The target is a 2'-5' RNA ligase family protein from Candidatus Lokiarchaeota archaeon.

Target sequence: MSKVYTSAVVIIPPKKIWNSIQEIRRKHDPQINRWMPHINLLYPFKSEDEFSALEARFREVCTTIQPFTIKLEEFWFFKHRYQTYTVWLKPEPKDKIVNFQKSLLPLVPNCNDVNSFKGGYIPHLSVGKFKGTYKIKRIINSLQKDWNEIEFLLDRIFFISREQNKSSSFTIKKEIMLKSG

Starting minibinder: LSEEEKEKLYDFVFDNWDLVAEYAQAVANDDDDDSSSDLFSGFSSEELQEILRIYREFRGEGVYFY

Folding the sequences together gives this model.
């Protein structure tokens, strides 16, 4: 059973709402050139040569799931060692995203890494890496003060992959629609 | 390795998680593919061992920057 860190299943906000996210990420996200704005559902995922077969199975599940609106309002953080923080936008409603992610797990039972982390699966849209306790509280308050909430309809998910070299970026390989209207 | 050196390696793993994960997978499979090894060729054996130790820590605690 092979999992690869060169692929993932993700939610991607529509490009029309990227500007405010990317403005923060350009300043603070070391991963801006590797990843588009995203919320991980499954990472690592299966090799790209399995995508066509998995796409069919994912479509069967996803077409039963009603689209819903995701809101990105609040900045939260994960604390790491050496006063290092990941700052992220908390997608709401969390419970619908968690339940949706849970419905995908039976399709790829070994791709459960995001569920085995301390605290369980926590959906998040990372915007950057930050260091220093004093900086993080001010940074969160400043980001929050200037943030205008954004929202989008979750009506599709994506299989993404990249080449294995150090300069490659993730790109969309499959698009899987939720239940049509 | 000093605490300062360990912190620099921690930041390296944090900033390059997916490349470090690929390196760790290649090492586990005894794969000599050079594409990811160029990023790691400047590290001593002791530094590479610490990188892998940090990688396993992140994997157990969650991947936080994606």
């Amino acid at each position: 059973m092979s999992k690869v860190y060169t692929s993932a299943v993700v939610i991607i906000p529509p490009k029309k709402i990227w500007n405010s996210i990317q403005e923060i990420r350009r300043k603070h996200d070391p991963q801006i050139n590797r990843w588009m704005p995203h919320i991980n559902l499954l990472y690592p995922f299966k090799s790209e040569d399995e995508f066509s077969a998995l796409e069919a199975r994912f479509r069967e599940v996803c077409t039963t799931i009603q689209p819903f609106t995701i809101k990105l309002e609040e900045f939260w953080f994960f604390k790491h060692r050496y006063q290092t923080y990941t700052v992220w936008l908390k997608p709401e409603p969390k419970d619908k995203i968690v339940n949706f992610q849970k419905s995908l797990l039976p399709l790829v039972p070994n791709c459960n890494d995001v569920n085995s982390f301390k605290g369980g699966y926590i959906p998040h849209l990372s915007v950057g890496k930050f260091k220093g306790t004093y900086k993080i509280k001010r940074i969160i308050n400043s980001l929050q003060k200037d943030w205008n909430e954004i929202e989008f309809l979750l009506d599709r998910i994506f299989f993404i992959s990249r080449e294995q070299n150090k300069s490659s970026s993730f790109t969309i390989k499959k698009e899987i629609m939720l239940k049509s209207g | 390795l000093s605490e300062e050196e360990k912190e620099k390696l921690y930041d390296f793993v944090f900033d390059n998680w997916d490349l470090v994960a690929e390196y760790a997978q290649a090492v586990a499979n005894d794969d000599d593919d050079d594409s990811s090894s160029d990023l790691f060729s400047g590290f001593s054996s002791e530094e590479l061992q610490e990188i892998l130790r940090i990688y396993r820590e992140f994997r157990g605690e969650g991947v936080y920057f994606y």

Every structure and binding outcome described here is computed, and none has been measured.

## Round 1

How does p.Tyr10Glu + p.Phe14Leu affect binding, when binder Tyr10 touches target Arg81 and Tyr82, and binder Phe14 lies against target His80, Thr84 and Lys129?

Predicted binding is about unchanged, so the starting design remains the reference, the best so far. Glu10 forms a salt bridge with target Arg81, perhaps offsetting the loss of two aromatic rings.

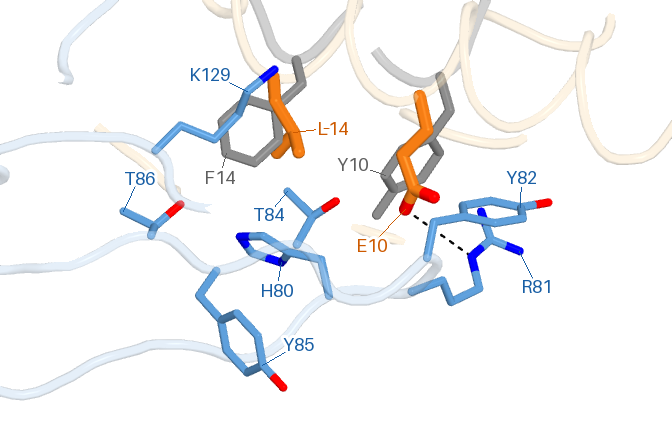
The p.Tyr10Glu + p.Phe14Leu sites, with old side chains gray, new ones orange, and target residues including His80, Arg81 and Lys129 blue. Dashes in these pictures mark polar contacts in a single prediction; a bond that most other predictions lack is treated as absent in the text.

## Round 2

Binder Trp17 and Ala21 touch target Tyr5, and binder Tyr66 meets target Gln31, Trp35 and Tyr43. Would p.Trp17Phe + p.Ala21Leu + p.Tyr66Leu hold on more firmly?

No, the modelled grip is similar, and the reference stays. Phe17 leaves target Tyr5, but both leucines preserve much of the old packing, which may suffice.

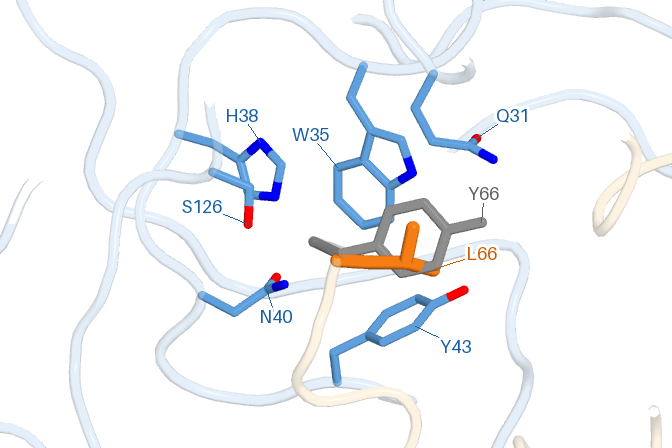
The p.Tyr66Leu site beside target Gln31, His38, Asn40 and Tyr43.

## Round 3

Does p.Arg59Gln + p.Tyr66Val enhance affinity by replacing that same terminal tyrosine and an arginine that grazes target Tyr5?

No, predicted affinity is comparable, and neither mutation is kept. Gln59 makes no lasting contact, while Val66 still reaches target Gln31, Trp35 and Tyr43, suggesting that this site needs no ring.

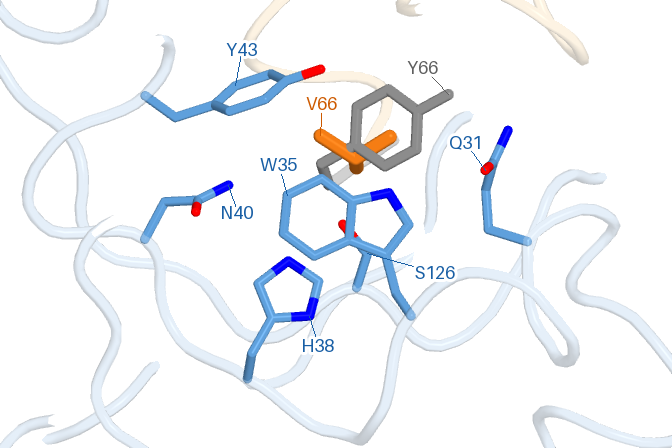
The p.Tyr66Val site beside target Gln31, Trp35 and Tyr43.

## Round 4

Binder Asp18 forms salt bridges with target Arg34 and Arg162, and binder Tyr64 rests on target Phe78. What would you anticipate from p.Asp18Tyr + p.Tyr64Thr?

A decline in binding is predicted. Tyr18 hydrogen-bonds to target Trp35, and Thr64 meets target Tyr43. A neutral ring probably suits two positive arginines less well than aspartate does, though either mutation could be responsible.

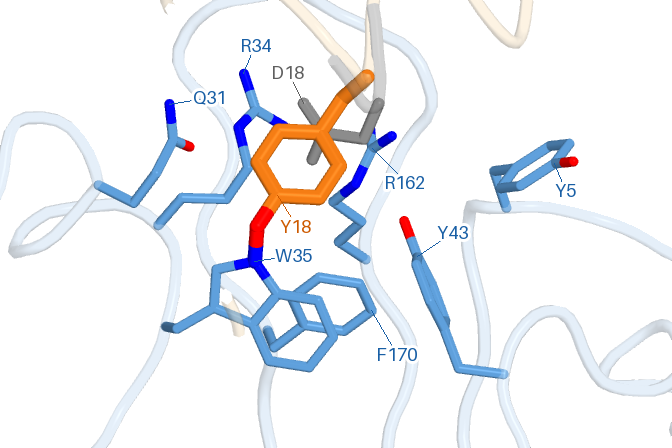
The p.Asp18Tyr site among target Arg34, Trp35 and Arg162.

## Round 5

Binder Glu22 pairs with target Arg162, while binder Glu61 brushes target Phe117 and Lys118, and binder Phe65 skims target Thr86 and Ser126. Should we expect improvement from p.Glu22Arg + p.Glu61Gln + p.Phe65Met?

No, expect a steep decline. The variant cannot be placed reliably on the target, so repulsion between Arg22 and target Arg162 is only a guess.

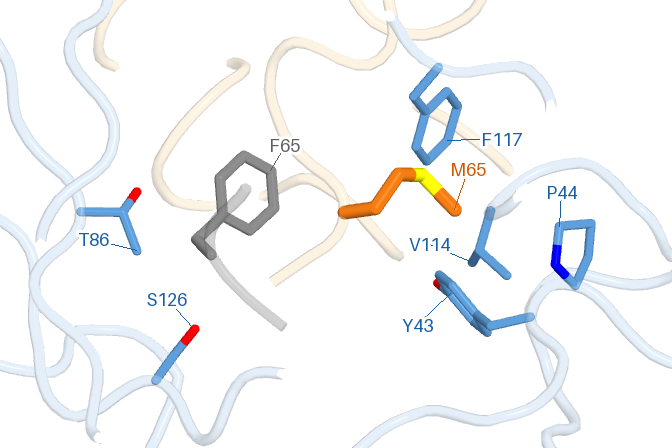
The p.Phe65Met site, overlaid on the reference pose, near target Thr86, Phe117 and Ser126.

## Round 6

What happens to binding with p.Phe14Lys + p.Asp15Thr, which replaces the ring lying against target Lys129 and an aspartate paired with that lysine?

Predicted binding is impaired. Lys14 hydrogen-bonds to target Thr84 and Tyr85, but binder positions 11 and 15 both lose their salt bridges to target Lys129. Adding positive charge beside a lysine while removing its partners is probably costly.

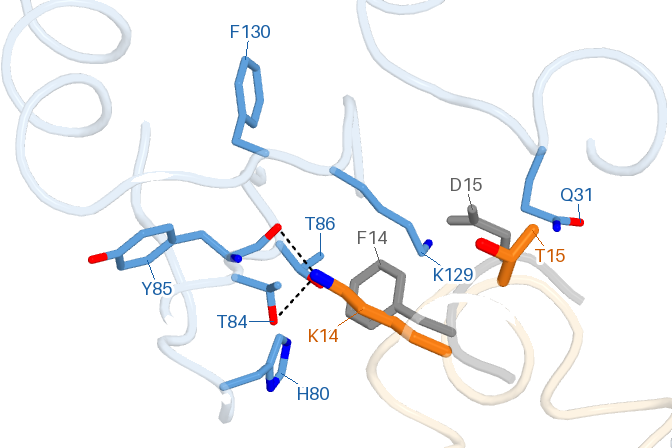
The p.Phe14Lys + p.Asp15Thr sites near target Gln31, Thr84 and Lys129.

## Round 7

Binder Glu7 contacts target Tyr82 and Lys131, and binder Leu19 and Tyr64 touch target Lys166 and Phe78, respectively. Would p.Glu7Phe + p.Leu19Gln + p.Tyr64Thr grip more firmly?

No, far less firmly in the prediction, with no dependable arrangement to explain why. Thr64 has now appeared in two declines, but never alone.

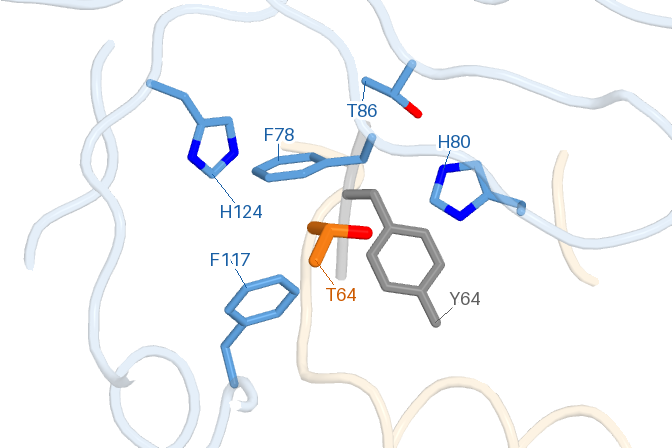
The p.Tyr64Thr site near target Phe78, Phe117 and His124.

## Round 8

Binder Val63 only grazes target Phe117, while binder Tyr66 sits against target Gln31, Trp35 and Tyr43. Does p.Val63Ile + p.Tyr66Ile show enhanced affinity?

Yes, predicted affinity rises, and this becomes the reference. Ile63 reaches target Tyr43, Ile66 retains target Gln31 and Trp35, and the backbone of binder Tyr64 gains a hydrogen bond to target His124. Together, the isoleucines may seat the tail better.

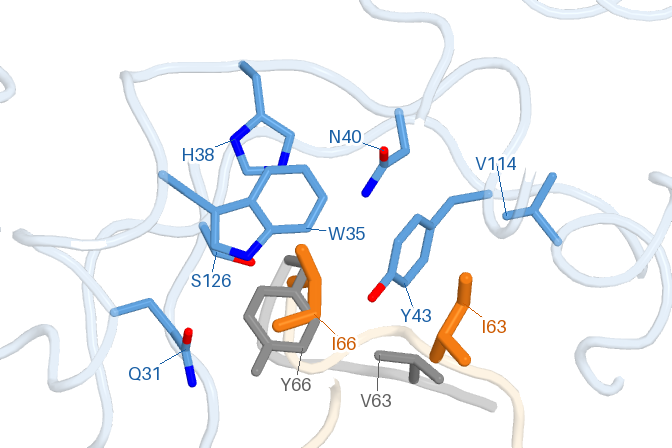
The p.Val63Ile + p.Tyr66Ile sites beside target Gln31, Trp35 and Tyr43.

## Round 9

What would you anticipate from p.Phe14Asn + p.Leu39Tyr, replacing the ring against target His80, Thr84 and Lys129 and a leucine touching target Lys166?

Computed binding declines. Tyr39 adds contact with target Asn165, but Asn14 holds only target Lys129, which loses its salt bridges to binder Asp11 and Asp15. A small polar side chain probably covers this patch poorly.

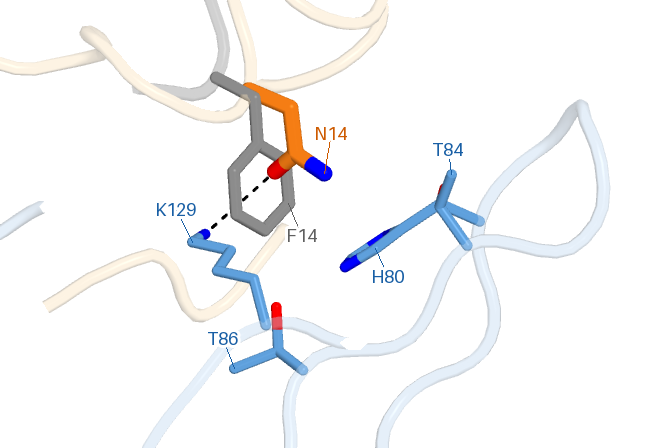
The p.Phe14Asn site beside target His80, Thr84 and Lys129.

## Round 10

Binder Glu57 forms a salt bridge with target Arg81, and the backbone of binder Ile66 bonds to target His124. Should p.Glu57Trp + p.Ile66Val bring improvement?

No, expect a decline. Trp57 still touches target Arg81 and Val66 adds target Tyr43, but the salt bridge and backbone bond both disappear, apparently without enough compensation.

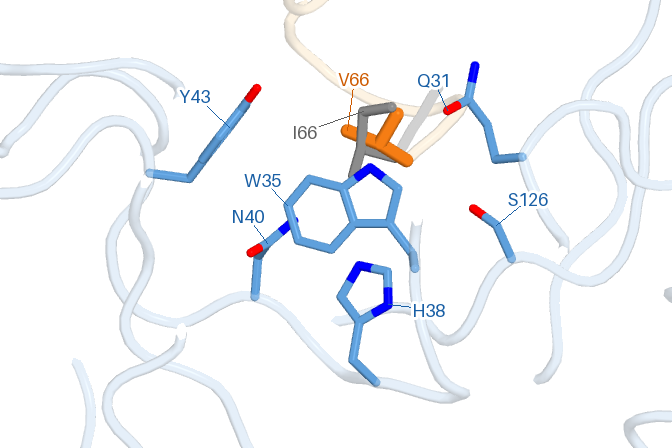
The p.Ile66Val site near target Gln31, Trp35 and Tyr43.

## Round 11

Binder Asp18 pairs with target Arg34 and Arg162, and binder Tyr64 now touches target Phe78, Phe117 and His124. How does p.Asp18Met + p.Tyr64Phe fare?

Predicted binding is severely impaired. Met18 gains contact with target Trp35 and Phe170 but cannot form salt bridges, and Phe64 loses target His124. As in round 4, extra packing seems a poor substitute for the negative charge.

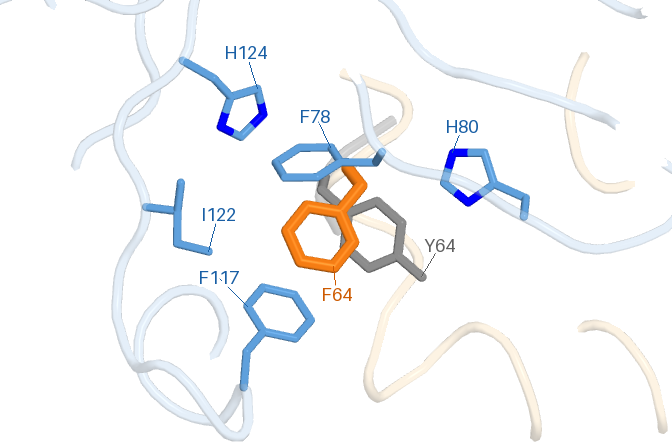
The p.Tyr64Phe site beside target Phe78, Phe117 and His124.

## Round 12

Would the binder hold more firmly with p.Glu57Ser + p.Ile66Gly, trimming one side chain that meets target Arg81 and another that meets target Gln31 and Trp35?

No, the modelled hold weakens. Those contacts vanish, and Gly66 makes just a backbone hydrogen bond to target His38. Glycine's flexibility may also loosen the tail.

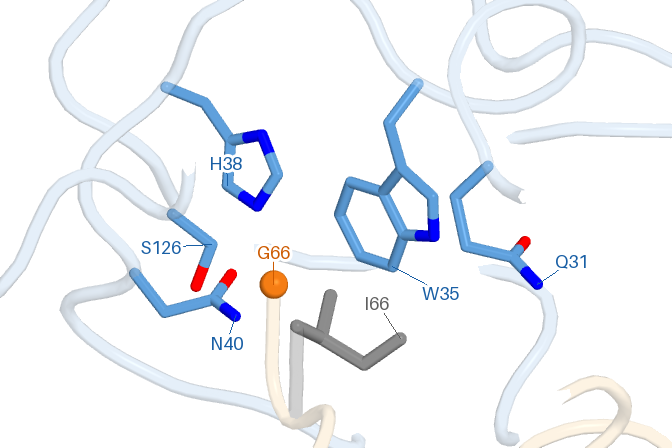
The p.Ile66Gly site near target Gln31, Trp35 and His38.

## Round 13

Binder Tyr10 spans target His80, Arg81 and Tyr82, and binder Phe14 covers target His80, Thr84 and Lys129. Does p.Tyr10Val + p.Phe14Leu enhance affinity?

No, predicted affinity is greatly diminished. Leu14 keeps the old partners, but Val10 reaches only target Tyr82. Leu14 is tolerated in round 1, albeit in another background, so suspicion falls on valine, which is short and a poor helix former.

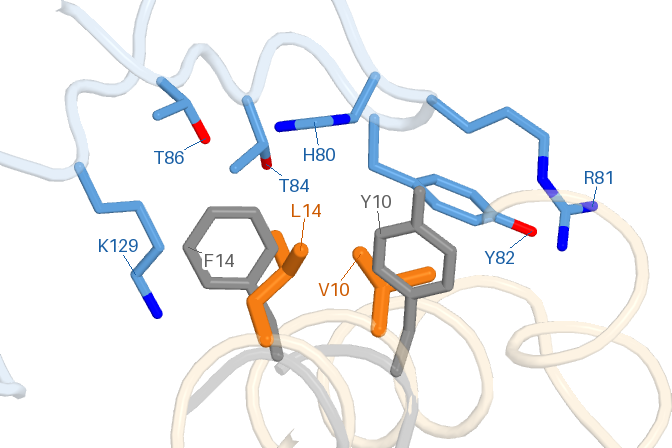
The p.Tyr10Val + p.Phe14Leu sites beside target His80, Tyr82 and Lys129.

## Round 14

Binder Glu22 pairs with target Arg162, and binder Tyr64 lies among target Phe78, Phe117 and His124. What would you anticipate from p.Glu22Asn + p.Tyr64Pro?

An improvement is predicted, making this the reference. Asn22 has only glancing contacts, while Pro64 meets target Phe78 and His80 and keeps the backbone bond to target His124. Proline may stiffen the tail usefully, though a new hydrogen bond from binder Trp17 to target Tyr43 could also contribute.

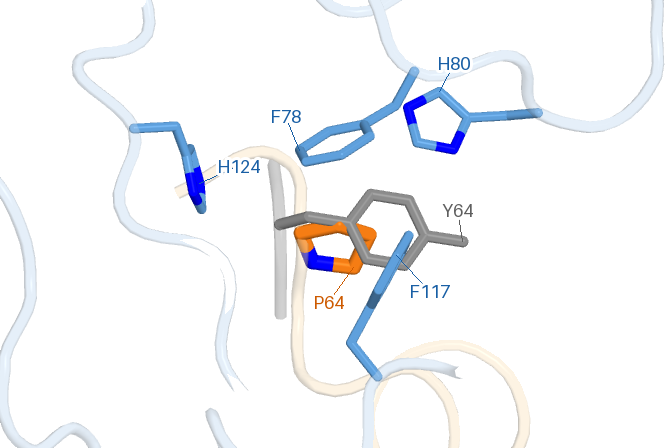
The p.Tyr64Pro site among target Phe78, His80 and His124.

## Round 15

Binder Ala21 touches target Tyr5, while target Arg81 is grazed by binder Ile54 and paired with binder Glu57. Should we expect improvement from p.Ala21Phe + p.Ile54Leu + p.Glu57Gly?

No, expect a large decline. Phe21 and Leu54 gain no partners, Gly57 loses contact, and binder Trp17 loses its bond to target Tyr43. The ring may crowd its site, and glycine may destabilize the third helix.

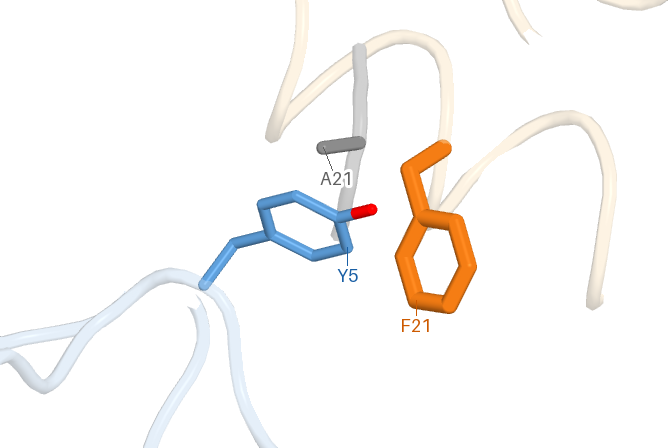
The p.Ala21Phe site beside target Tyr5.

## Round 16

Binder Tyr10 spans target His80 to Tyr82, binder Arg59 brushes target Tyr5, and binder Phe65 rests on target Thr86. What does p.Tyr10Lys + p.Arg59Lys + p.Phe65Pro do to binding?

Predicted binding hardly changes, and the reference stays. The binder shifts, with Lys10 keeping only target Tyr82 and Pro65 meeting target Phe117. New hydrogen bonds from binder Asp15 and Asn16 to target Arg34 may offset the losses.

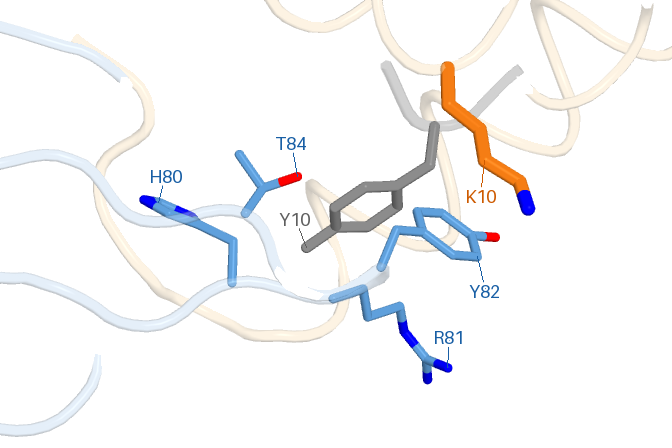
The p.Tyr10Lys site near target His80, Arg81 and Tyr82.

## Round 17

Binder Ser36 has no lasting partner, while binder Glu57 and Phe65 engage target Arg81 and Thr86, respectively. Would p.Ser36Ile + p.Glu57Met + p.Phe65Val hold on more firmly?

Yes, the predicted hold is firmer, and all three are kept. Ile36 reaches target Gln164, Met57 lies against target Arg81, and the Val65 backbone bonds to target Lys129. Together these contacts may outweigh the salt bridges lost at binder positions 7 and 57.

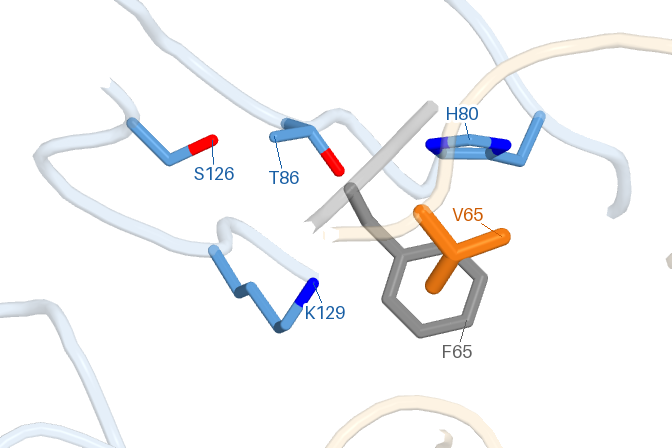
The p.Phe65Val site near target Thr86, Ser126 and Lys129.

## The resulting design

The round 17 design is the best overall, combining the mutations of rounds 8, 14 and 17, and is predicted to bind far better than the start.

Its sequence: LSEEEKEKLYDFVFDNWDLVANYAQAVANDDDDDSISDLFSGFSSEELQEILRIYRMFRGEGIPVI

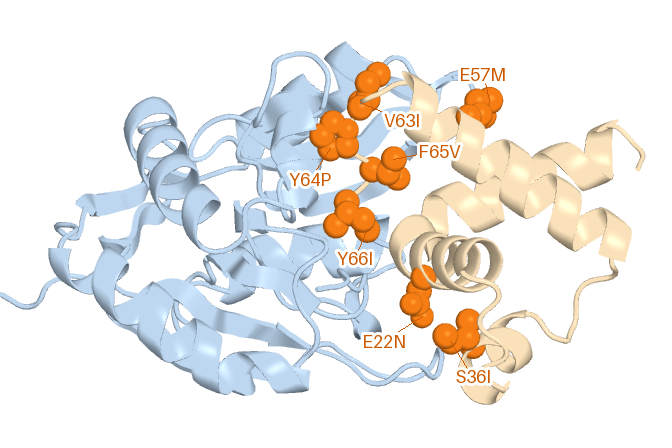
The final complex, with the target pale blue, the binder pale orange, and side chains that differ from the start as orange spheres.

Because mutations always come in groups here, preferences at single positions are inferences. On the binder's first helix, the predictions favor a sizeable hydrophobic residue at 14 against target His80 and Lys129, aspartates at 11 and 15 near the target's lysines, and aspartate at 18 for target Arg34. Binder Trp17 and Ala21 cover target Tyr5, while binder Tyr10 hydrogen-bonds to target Arg81 and Thr84, although glutamate and lysine appear tolerable there.

In the binder's tail, they favor the nonaromatic, hydrophobic run of Ile63, Pro64, Val65 and Ile66, which meets target Trp35, Phe78, His80 and Phe117 and offers backbone bonds to target His124 and Lys129. Binder position 57 appears to suit a flexible glutamate or methionine alongside target Arg81.

The predictions disfavor variants with valine at binder position 10, lysine or asparagine at 14, a bulky neutral residue at 18, phenylalanine at 21, arginine at 22, threonine at 64, or glycine at 57 or 66.